A tyrosine flanked by acidic residues sat in a loop at the binding site of the target, an EfeO-type cupredoxin-like domain-containing protein from Chromobacteriaceae. Strands rich in glutamate and lysine made up much of the remaining site. The binder was an antibody Fv. All structures and binding changes were computed rather than measured.

Target: MRTLLASALMVFAVSSYAADADSFTLNLTDKGFEPASLEVPAGKPFKVMVNNQTKKTAEFESKQLHKEKVVAAGKSVSVSFAALKAGTYNFVDEYNEDKAKGTIVAK

Starting design: VH: QVQLVQSGAEVKKPGASVKVSCKASGYTFTYHHLHWVRQAPGQGLEWMGRINPDSGSTKYAPRLQDRVTMTRDTSTSTVYMELSSLRSEDTAVYYCARLAVPGDPVLDYWGQGTTVTVSS VL: DVVMTQSPLSLPVTLGQPASISCKSSQSSVDGDGQQLLNWFQQRPGQSPRRLIYEASKRASGVPDRFSGSGSGTDFTLKISRVEAEDVGVYYCMQKTFGLYTFGQGTRLEIK

A model of the two together, with the target as the first chain:
């Protein structure tokens, strides 16, 4: 068991730590972000995988959270966040901000 | 074959307004932001703002936001920049530009520029 | 408001010699993840601006490899390894920050 776990744990060396519990997904489609409201635990750092499922370059952007992250067409990026106090935090696609927007809700 | 063709030179008095047009061709007009950048004689470039032609949404340089308005007409593929309460320091060449976005080939397109002269 | 400060503002150079232009931003151009929103533009006499460098260090299409960009955070440099006559003009850094664009004051490069 230790030997098999050791060889598999190259992937798990840091995997069972914070990343498993605190990773979330946002999909950017031609209709906007899905989900438009993403719930996360307050007081705990987290990551969001932003998947750009459109044919256009996008930019995940939140002034409140001090994030600007370009996401090329058809690609994905991981965005890291510090622990948030309870509240609602806005984000947009800067290149389509009227149609592609949403919130992170920390509870 | 992307082209941005601007309206002609303007001479204005202080306190007036000016409206410069920029007609786009050779691409899908609503797919790209258009920017306005000005350059006073012997001076550097100043970004004024941009418009999303799809929605009409705008962002303006904080220094100019009280006096600048950008609009578009999708039926003619034309954007407009209006600057009000003109002062002599607004004398400049005004450019419209389609600026490259990350992830695509880095290709910018600039209009030919429109000279606006503000004098008493 | 973001302030971009270039130095020098005037740069006389002998043909064939290197040139170096500094740009300093009052705010970081990245959100901690290596994506630089810092650009360099060239404006030749009588012409509209031309992008030379994007993402701090990447050359735009058709830009000669004698141009290079470097730096991160708030401090950036444009270098020309060997200045040619066609390089005369004004060079601007530009940073995109939350949808706002800010140009530096420009550096006028001249052949002495």
């Amino acid at each position: 068991m230790r030997t098999l776990l050791a060889s598999a744990l190259m992937v798990f060396a840091v995997s069972s730590y914070a990343a498993d519990a605190d990773s979330f997904t946002l999909n950017l489609t031609d209709k906007g972000f899905e989900p438009a409201s993403l719930e996360v635990p307050a007081g705990k750092p987290f990551k969001v995988m932003v998947n750009n499922q459109t044919k256009k370059t996008a930019e995940f952007e939140s002034k409140q959270l001090h994030k600007e992250k370009v996401v090329a067409a058809g690609k994905s990026v991981s965005v890291s966040f510090a622990a948030l106090k309870a509240g609602t935090y806005n984000f947009v696609d800067e290149y389509n901000e009227d149609k592609a927007k949403g919130t992170i809700v920390a509870k | 074959q992307v082209q941005l063709v601007q309206s002609g030179a303007e001479v204005k008095k202080p306190g007036a307004s000016v409206k410069v047009s920029c007609k786009a061709s050779g691409y899908t007009f609503t797919y790209h932001h258009l920017h306005w950048v000005r350059q006073a004689p012997g001076q550097g470039l100043e970004w004024m703002g941009r418009i999303n032609p799809d929605s009409g949404s705008t962002k303006y340089a904080p220094r100019l936001q009280d006096r600048v308005t950008m609009t578009r007409d999708t039926s003619t593929s034309t954007v407009y920049m209006e600057l009000s309460s003109l002062r002599s320091e607004d004398t400049a060449v005004y450019y419209c530009a389609r600026l490259a976005v990350p992830g695509d080939p880095v290709l910018d397109y600039w209009g030919q520029g429109t000279t606006v002269t503000v004098s008493s | 408001d973001v302030v971009m400060t270039q130095s020098p503002l005037s740069l006389p150079v002998t043909l064939g010699q290197p040139a170096s232009i500094s740009c300093k931003s009052s705010q970081s151009s990245v959100d901690g993840d290596g994506q630089q929103l810092l650009n360099w533009f060239q404006q030749r006499p009588g012409q509209s601006p031309r992008r030379l460098i994007y993402e701090a260090s990447k050359r735009a299409s058709g830009v000669p490899d004698r141009f290079s960009g470097s730096g991160s955070g708030t401090d950036f440099t444009l270098k020309i390894s060997r200045v040619e006559a066609e390089d005369v003009g004004v060079y601007y850094c530009m940073q995109k920050t939350f949808g706002l664009y800010t140009f530096g004051q420009g550096t006028r490069l001249e052949i002495k």

Numbering is sequential along each chain. H: and L: mark the binder's heavy and light chains, and target residues carry no prefix. Each variant was built on, and compared with, the best design so far, called the incumbent.

## Variant 1: L:F98R

Introduced into CDR-L3, L:F98R severely compromised predicted affinity. The phenylalanine had rested against Glu61, Lys63, His66, Lys67 and Glu68, with its backbone hydrogen-bonded to Glu68. With arginine, the binder could not be placed reliably. A positive charge may have been unwelcome beside the target's lysines, and the edit was dropped.

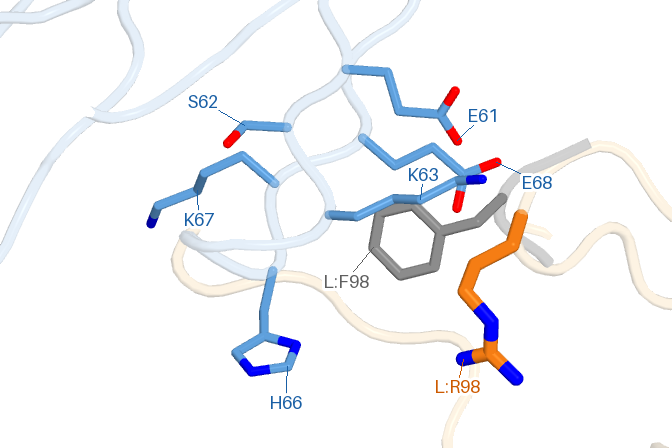
L:F98R is shown with the old side chain in gray, the new one in orange, and target residues Glu61, Ser62, Lys63, His66, Lys67 and Glu68 in blue. Only one of the repeated predictions is pictured each time, with dashes for its possible hydrogen bonds; the text follows the consensus of the predictions, so the two can differ.

## Variant 2: L:D33I

Set against the incumbent, L:D33I showed inferior predicted binding. The CDR-L1 aspartate had lain against Lys69 and formed a salt bridge with it, which isoleucine cannot do. No dependable pose emerged, so the lost charge pairing was only a likely explanation. The aspartate stayed.

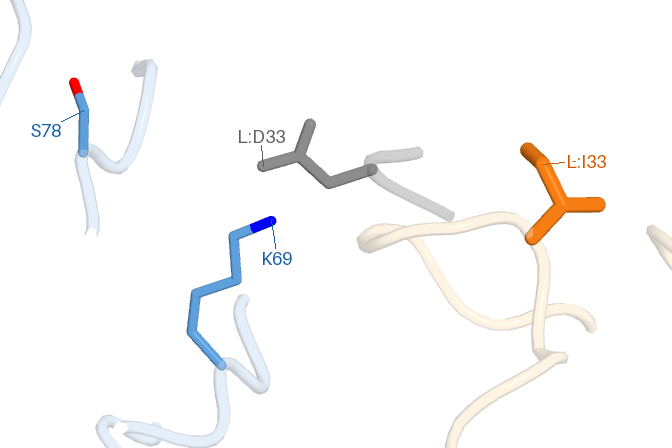
L:D33I is shown near Lys69 and Ser78, with the variant laid onto the earlier design's pose.

## Variant 3: L:T97R

The model estimated that L:T97R boosted binding. Threonine at this CDR-L3 position had only grazed Glu68, whereas arginine lay against it and formed a salt bridge. The longer, positive side chain apparently suited this acidic strand residue well enough to outweigh a salt bridge lost between H:Lys59 and Glu61. The variant became the incumbent.

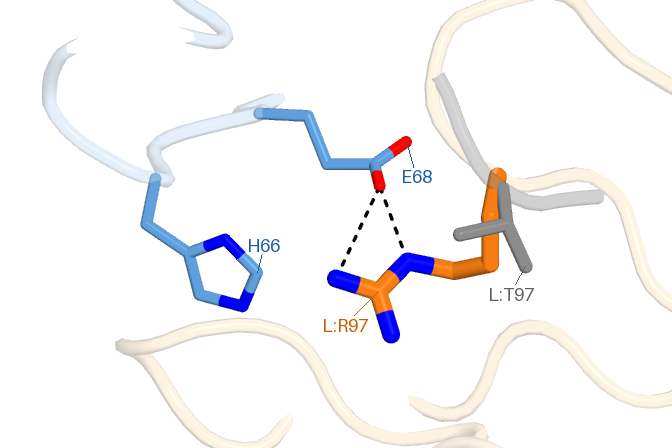
L:T97R is shown with His66 and Glu68.

## Variant 4: L:G99I

Next came L:G99I, which was predicted to hurt binding. The CDR-L3 glycine had made marginal contact with Glu61 and Glu94. Isoleucine pressed against Glu94, and L:Lys96 gained a salt bridge to Glu68, so the contacts did not explain the decline. The loop may have needed glycine's flexibility, and the edit was discarded.

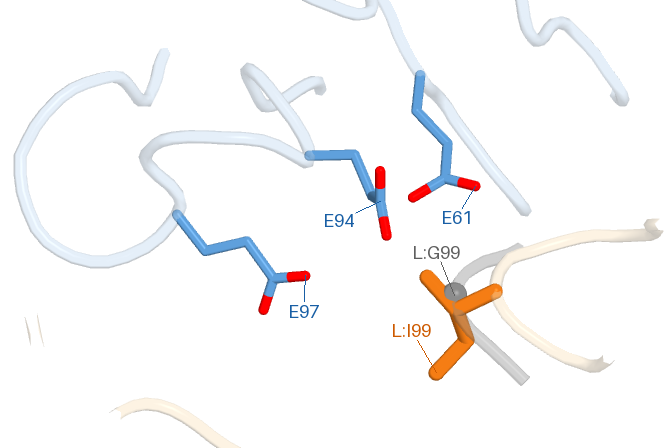
L:G99I is shown with Glu61, Glu94 and Glu97.

## Variant 5: H:Y31H

According to the prediction, H:Y31H left the binder about as good at holding the target. The CDR-H1 tyrosine had leaned on Lys56, which the smaller histidine scarcely reached. That contact therefore seemed to contribute little in this design. The incumbent kept its tyrosine.

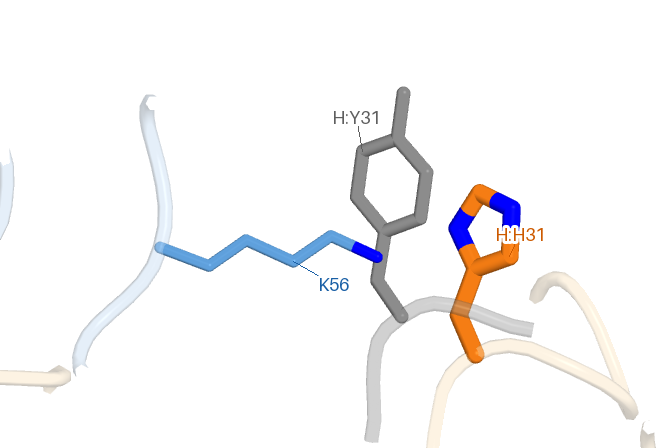
H:Y31H is shown with Lys56.

## Variant 6: H:S55G + H:P102V + L:S29Y + L:G32D

Introduced together, H:S55G + H:P102V + L:S29Y + L:G32D improved predicted affinity. In CDR-H2, H:Gly55 gave up the serine's hydrogen bond and packing with Asp98. In CDR-H3, H:Val102 only brushed Thr57, to which the proline's backbone had been hydrogen-bonded. Neither CDR-L1 position contacted the target consistently, before or after.

Elsewhere, H:Ser57 gained a hydrogen bond to Asp98, H:Leu99 settled against Tyr95, and H:Val101 met Lys56. The heavy-chain loops may have found a better fit, but no single edit could be credited. All four were carried forward.

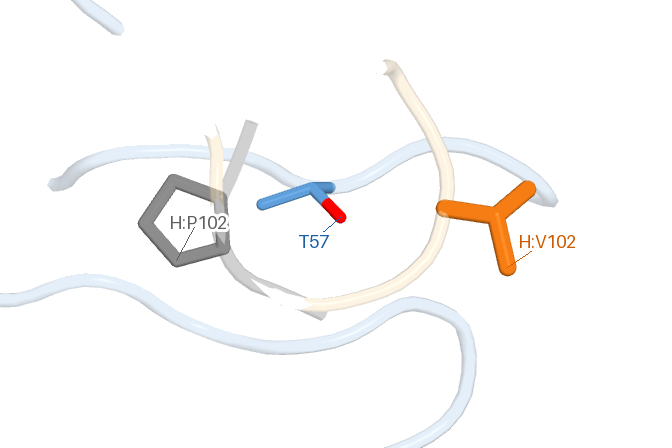
H:P102V is shown with target Thr57, with the old binder laid onto the new pose.

## Variant 7: H:K59Y + H:L99D + H:V101T + L:Q35K

Compared with the incumbent, H:K59Y + H:L99D + H:V101T + L:Q35K was far inferior in computed binding. H:Tyr59 replaced a salt bridge to Glu94 with a glancing contact on Lys63. H:Asp99 hardly reached Tyr95, where leucine had packed, and H:Thr101 kept the backbone hydrogen bonds to Thr57 but lost contact with Lys56. L:Lys35 gave up the glutamine's packing on Lys69 and Val70 and its hydrogen bond to the Val70 backbone.

H:His33 also lost its hydrogen bond to the Tyr95 backbone, while L:Lys96 traded packing on Tyr95 for a hydrogen bond and lost a salt bridge to Glu68. Thinner packing around Tyr95 and Val70 plausibly contributed, although the edits were not separable. None was kept.

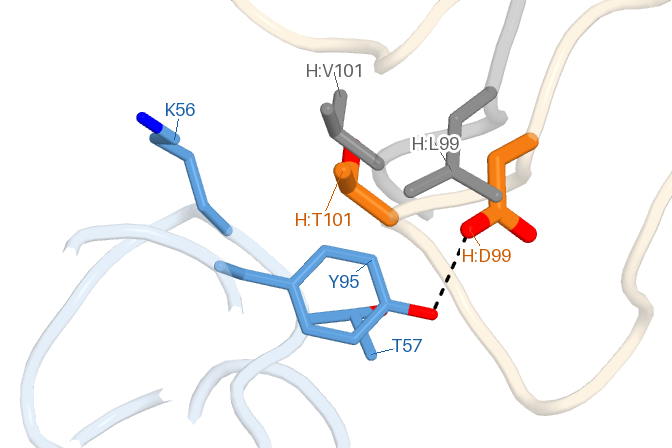
H:V101T and H:L99D are shown with Lys56, Thr57 and Tyr95.

## Variant 8: H:D108T

By the model's estimate, H:D108T strengthened binding. Neither residue at this CDR-H3 position had lasting contact with the target, so the effect was presumably indirect. H:Tyr31 gained packing on Lys55, H:Asn52 a hydrogen bond to the Tyr95 backbone, and H:Asp54 a salt bridge to Lys56. Meanwhile, H:Ser57 lost its hydrogen bonds to Glu97 and Asp98, and H:Leu99 its packing on Tyr95. The edit joined the incumbent.

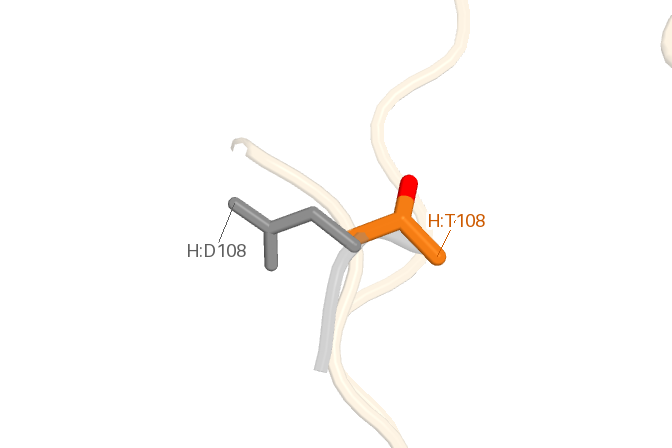
H:D108T is shown with the old binder laid onto the new pose and no target residue close enough to draw.

## Variant 9: L:F98E

The next edit was L:F98E. It left predicted binding about the same. Glutamate kept the backbone hydrogen bond to Glu68 but none of the ring's packing. H:Arg50 lost a salt bridge to Glu97, and H:Lys59 no longer sat near the like charge of Lys63. An acidic residue near the target's lysines may have offset the lost packing, though no new salt bridge appeared. Phenylalanine was retained.

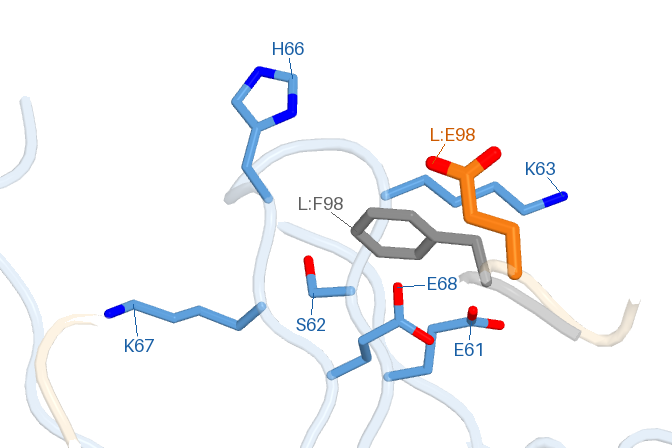
L:F98E is shown with Glu61, Ser62, Lys63, His66, Lys67 and Glu68.

## Variant 10: H:Y31L + H:R50I + H:D54T + L:K96R

In the prediction, H:Y31L + H:R50I + H:D54T + L:K96R made the binder far worse at holding the target. In CDR-H2, H:Ile50 lost the arginine's salt bridges to Glu94 and Glu97 and its hydrogen bond to the Glu94 backbone, while H:Thr54 reduced a salt bridge with Lys56 to a hydrogen bond. H:Leu31 kept contact with Lys56 but not Lys55, and H:His33 lost its bond to the Tyr95 backbone.

L:Arg96 preserved the lysine's contacts with Glu59, Glu94 and Tyr95, adding a salt bridge to Glu68 and a hydrogen bond to Tyr95. The heavy-chain losses probably outweighed these gains, but no edit was isolated. The set was rejected.

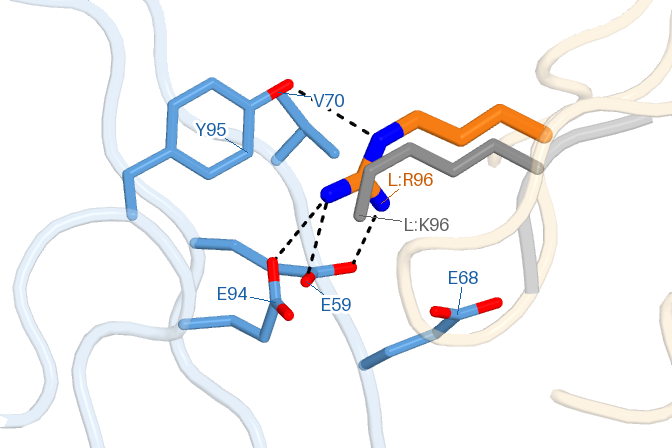
L:K96R is shown with Glu59, Glu68, Val70, Glu94 and Tyr95.

## Variant 11: H:V106E + L:D32S

Built into the binder, H:V106E + L:D32S gave improved modelled affinity. The CDR-H3 position had no persistent target contact as either valine or glutamate. In CDR-L1, a faint contact with Lys67 gave way to an equally faint one with Glu68. The contacts did not account for the gain. Both edits were carried forward.

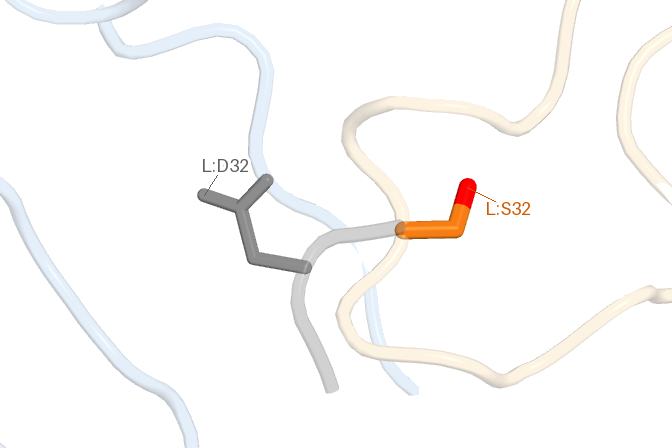
L:D32S is shown with the old binder laid onto the new pose and no target residue near enough to draw.

## Variant 12: L:F98I

Against the incumbent, the predicted binding of L:F98I was inferior. Isoleucine kept the backbone hydrogen bond to Glu68 but packed only against Lys63, where the ring had also covered Glu61, His66, Lys67 and Glu68. L:Asp31 gained a salt bridge to Lys67. Isoleucine may have suffered from losing coverage without the compensating charge that glutamate offered. The edit was not adopted.

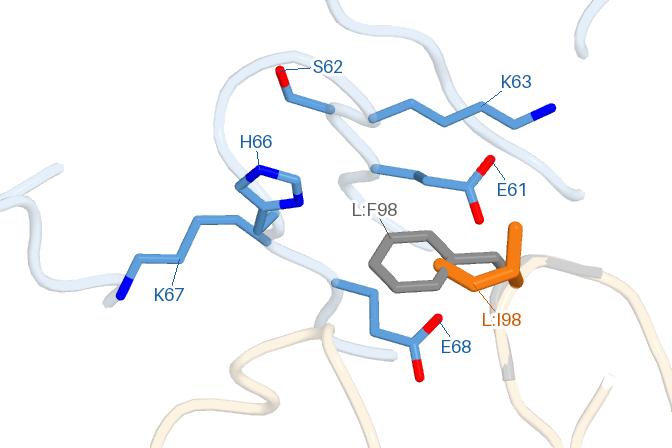
L:F98I is shown with Glu61, Ser62, Lys63, His66, Lys67 and Glu68.

## Variant 13: H:S57T

The model estimated that H:S57T did not appreciably change binding. The CDR-H2 serine had skimmed Asp98, and threonine, with its extra methyl group, sat more fully against it. L:Asp33 also gained a hydrogen bond to Ser80. These additions seemed to matter little, and serine remained.

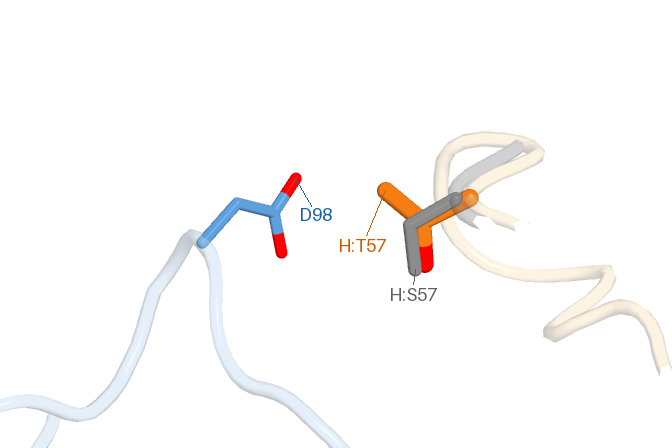
H:S57T is shown with Asp98.

## Variant 14: L:D33A + L:L37I + L:R97Y + L:F98Y

The combination L:D33A + L:L37I + L:R97Y + L:F98Y followed. It was predicted to hurt binding greatly. L:Ala33 lost the aspartate's salt bridge to Lys67 and its hydrogen bonds with Lys69 and Ser80, and L:Tyr97 lost the salt bridge to Glu68. L:Ile37 lay against Glu68 instead of Val70.

L:Tyr98 kept the contacts with Glu61, Lys63 and Glu68 but exchanged packing on His66 and Lys67 for a hydrogen bond to the Lys67 backbone. H:Lys59 was no longer close to Lys63. Lost charge pairing was a likely cause, consistent with variants 2 and 3, although individual contributions were unresolved. The incumbent stood.

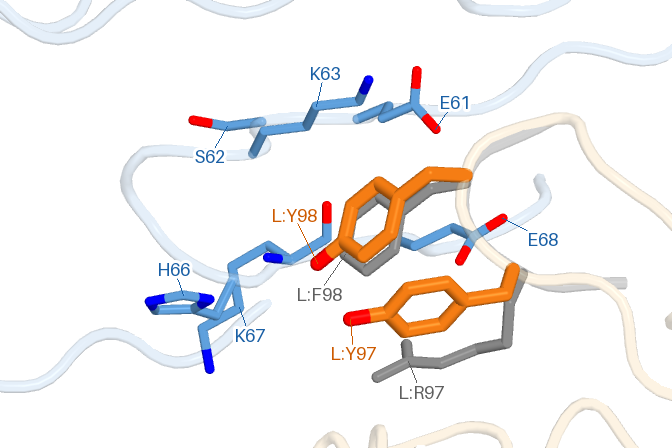
L:F98Y and L:R97Y are shown with Glu61, Ser62, Lys63, His66, Lys67 and Glu68.

## Variant 15: H:H33S + H:R50K

According to the prediction, H:H33S + H:R50K weakened the binder's hold on the target. The CDR-H1 histidine had rested on Tyr95 and hydrogen-bonded to its backbone, whereas serine scarcely reached it. H:Lys50 preserved the arginine's salt bridge to Glu94. The contacts pointed to the loss of histidine, but a cost from H:R50K could not be excluded. Neither edit was kept.

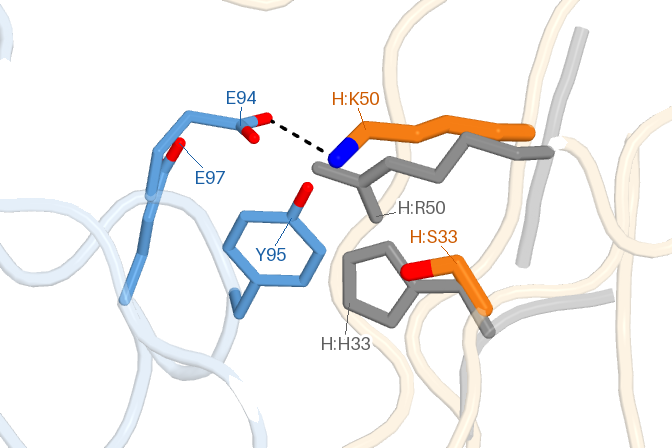
H:R50K and H:H33S are shown with Glu94, Tyr95 and Glu97.

## Variant 16: H:H33I + H:N52F + L:Q35G + L:K96Y

Introduced together, H:H33I + H:N52F + L:Q35G + L:K96Y severely compromised predicted affinity. H:His33 and H:Asn52 had hydrogen-bonded to the Tyr95 backbone, and L:Gln35 to that of Val70. L:Lys96 had paired with Glu59 and Glu94 while lying against Tyr95. The replacements were ill suited to reproduce these polar contacts, but the pose was too uncertain to assign a cause. The edits were dropped.

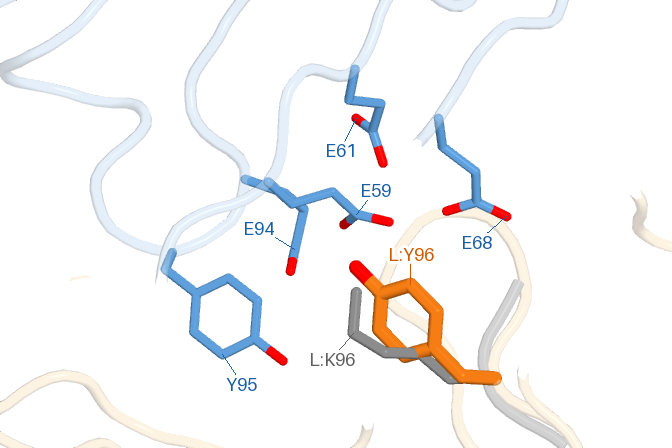
L:K96Y is shown with Glu59, Glu61, Glu68, Glu94 and Tyr95, with the variant laid onto the earlier design's pose.

## The resulting design

Variant 11 was the best overall, with predicted binding far better than that of the start. It carried H:S55G + H:P102V + H:V106E + H:D108T + L:S29Y + L:G32S + L:T97R, and its interface was modelled with confidence.

Final design: VH: QVQLVQSGAEVKKPGASVKVSCKASGYTFTYHHLHWVRQAPGQGLEWMGRINPDGGSTKYAPRLQDRVTMTRDTSTSTVYMELSSLRSEDTAVYYCARLAVVGDPELTYWGQGTTVTVSS VL: DVVMTQSPLSLPVTLGQPASISCKSSQSYVDSDGQQLLNWFQQRPGQSPRRLIYEASKRASGVPDRFSGSGSGTDFTLKISRVEAEDVGVYYCMQKRFGLYTFGQGTRLEIK

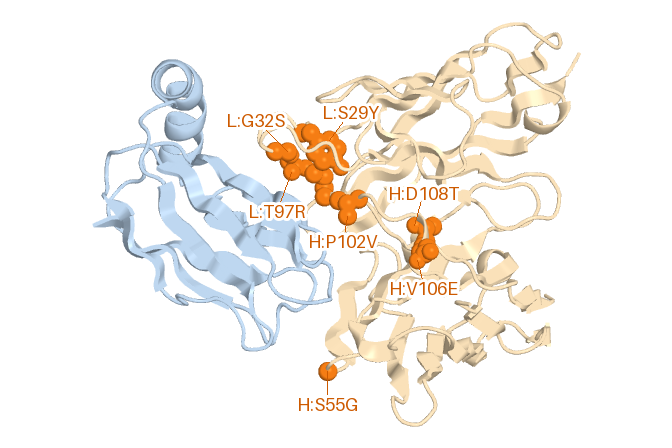
The whole final complex is shown with the target in pale blue, the binder in pale orange, and side chains that differ from the start as orange spheres.

## What the target wanted

Around Tyr95, the predictions favored polar side chains that reached its backbone, H:His33 and H:Asn52, together with positive ones for the nearby Glu59, Glu94 and Glu97, supplied by H:Arg50, H:Lys59 and L:Lys96. H:Asp54 paired with Lys56 and Lys99. Val70 was covered by H:Val101, H:Val102, L:Leu37 and the hydrogen-bonding L:Gln35. Support for these positions came from contacts and combined edits only.

Along the strand bearing Lys67, Glu68 and Lys69, single edits favored matched charges, with acidic L:Asp33 facing the lysines and basic L:Arg97 facing the glutamate. L:Phe98 provided broad packing, although glutamate there fared about as well. H:Tyr31 and H:Ser57 tolerated conservative changes, and H:Thr108 showed that a position without direct contact could matter.

The predictions disfavored arginine or isoleucine in place of L:Phe98, a bulky isoleucine in place of L:Gly99, uncharged replacements for L:Asp33, and combinations that stripped salt bridges or hydrogen bonds from around Glu94 and Tyr95.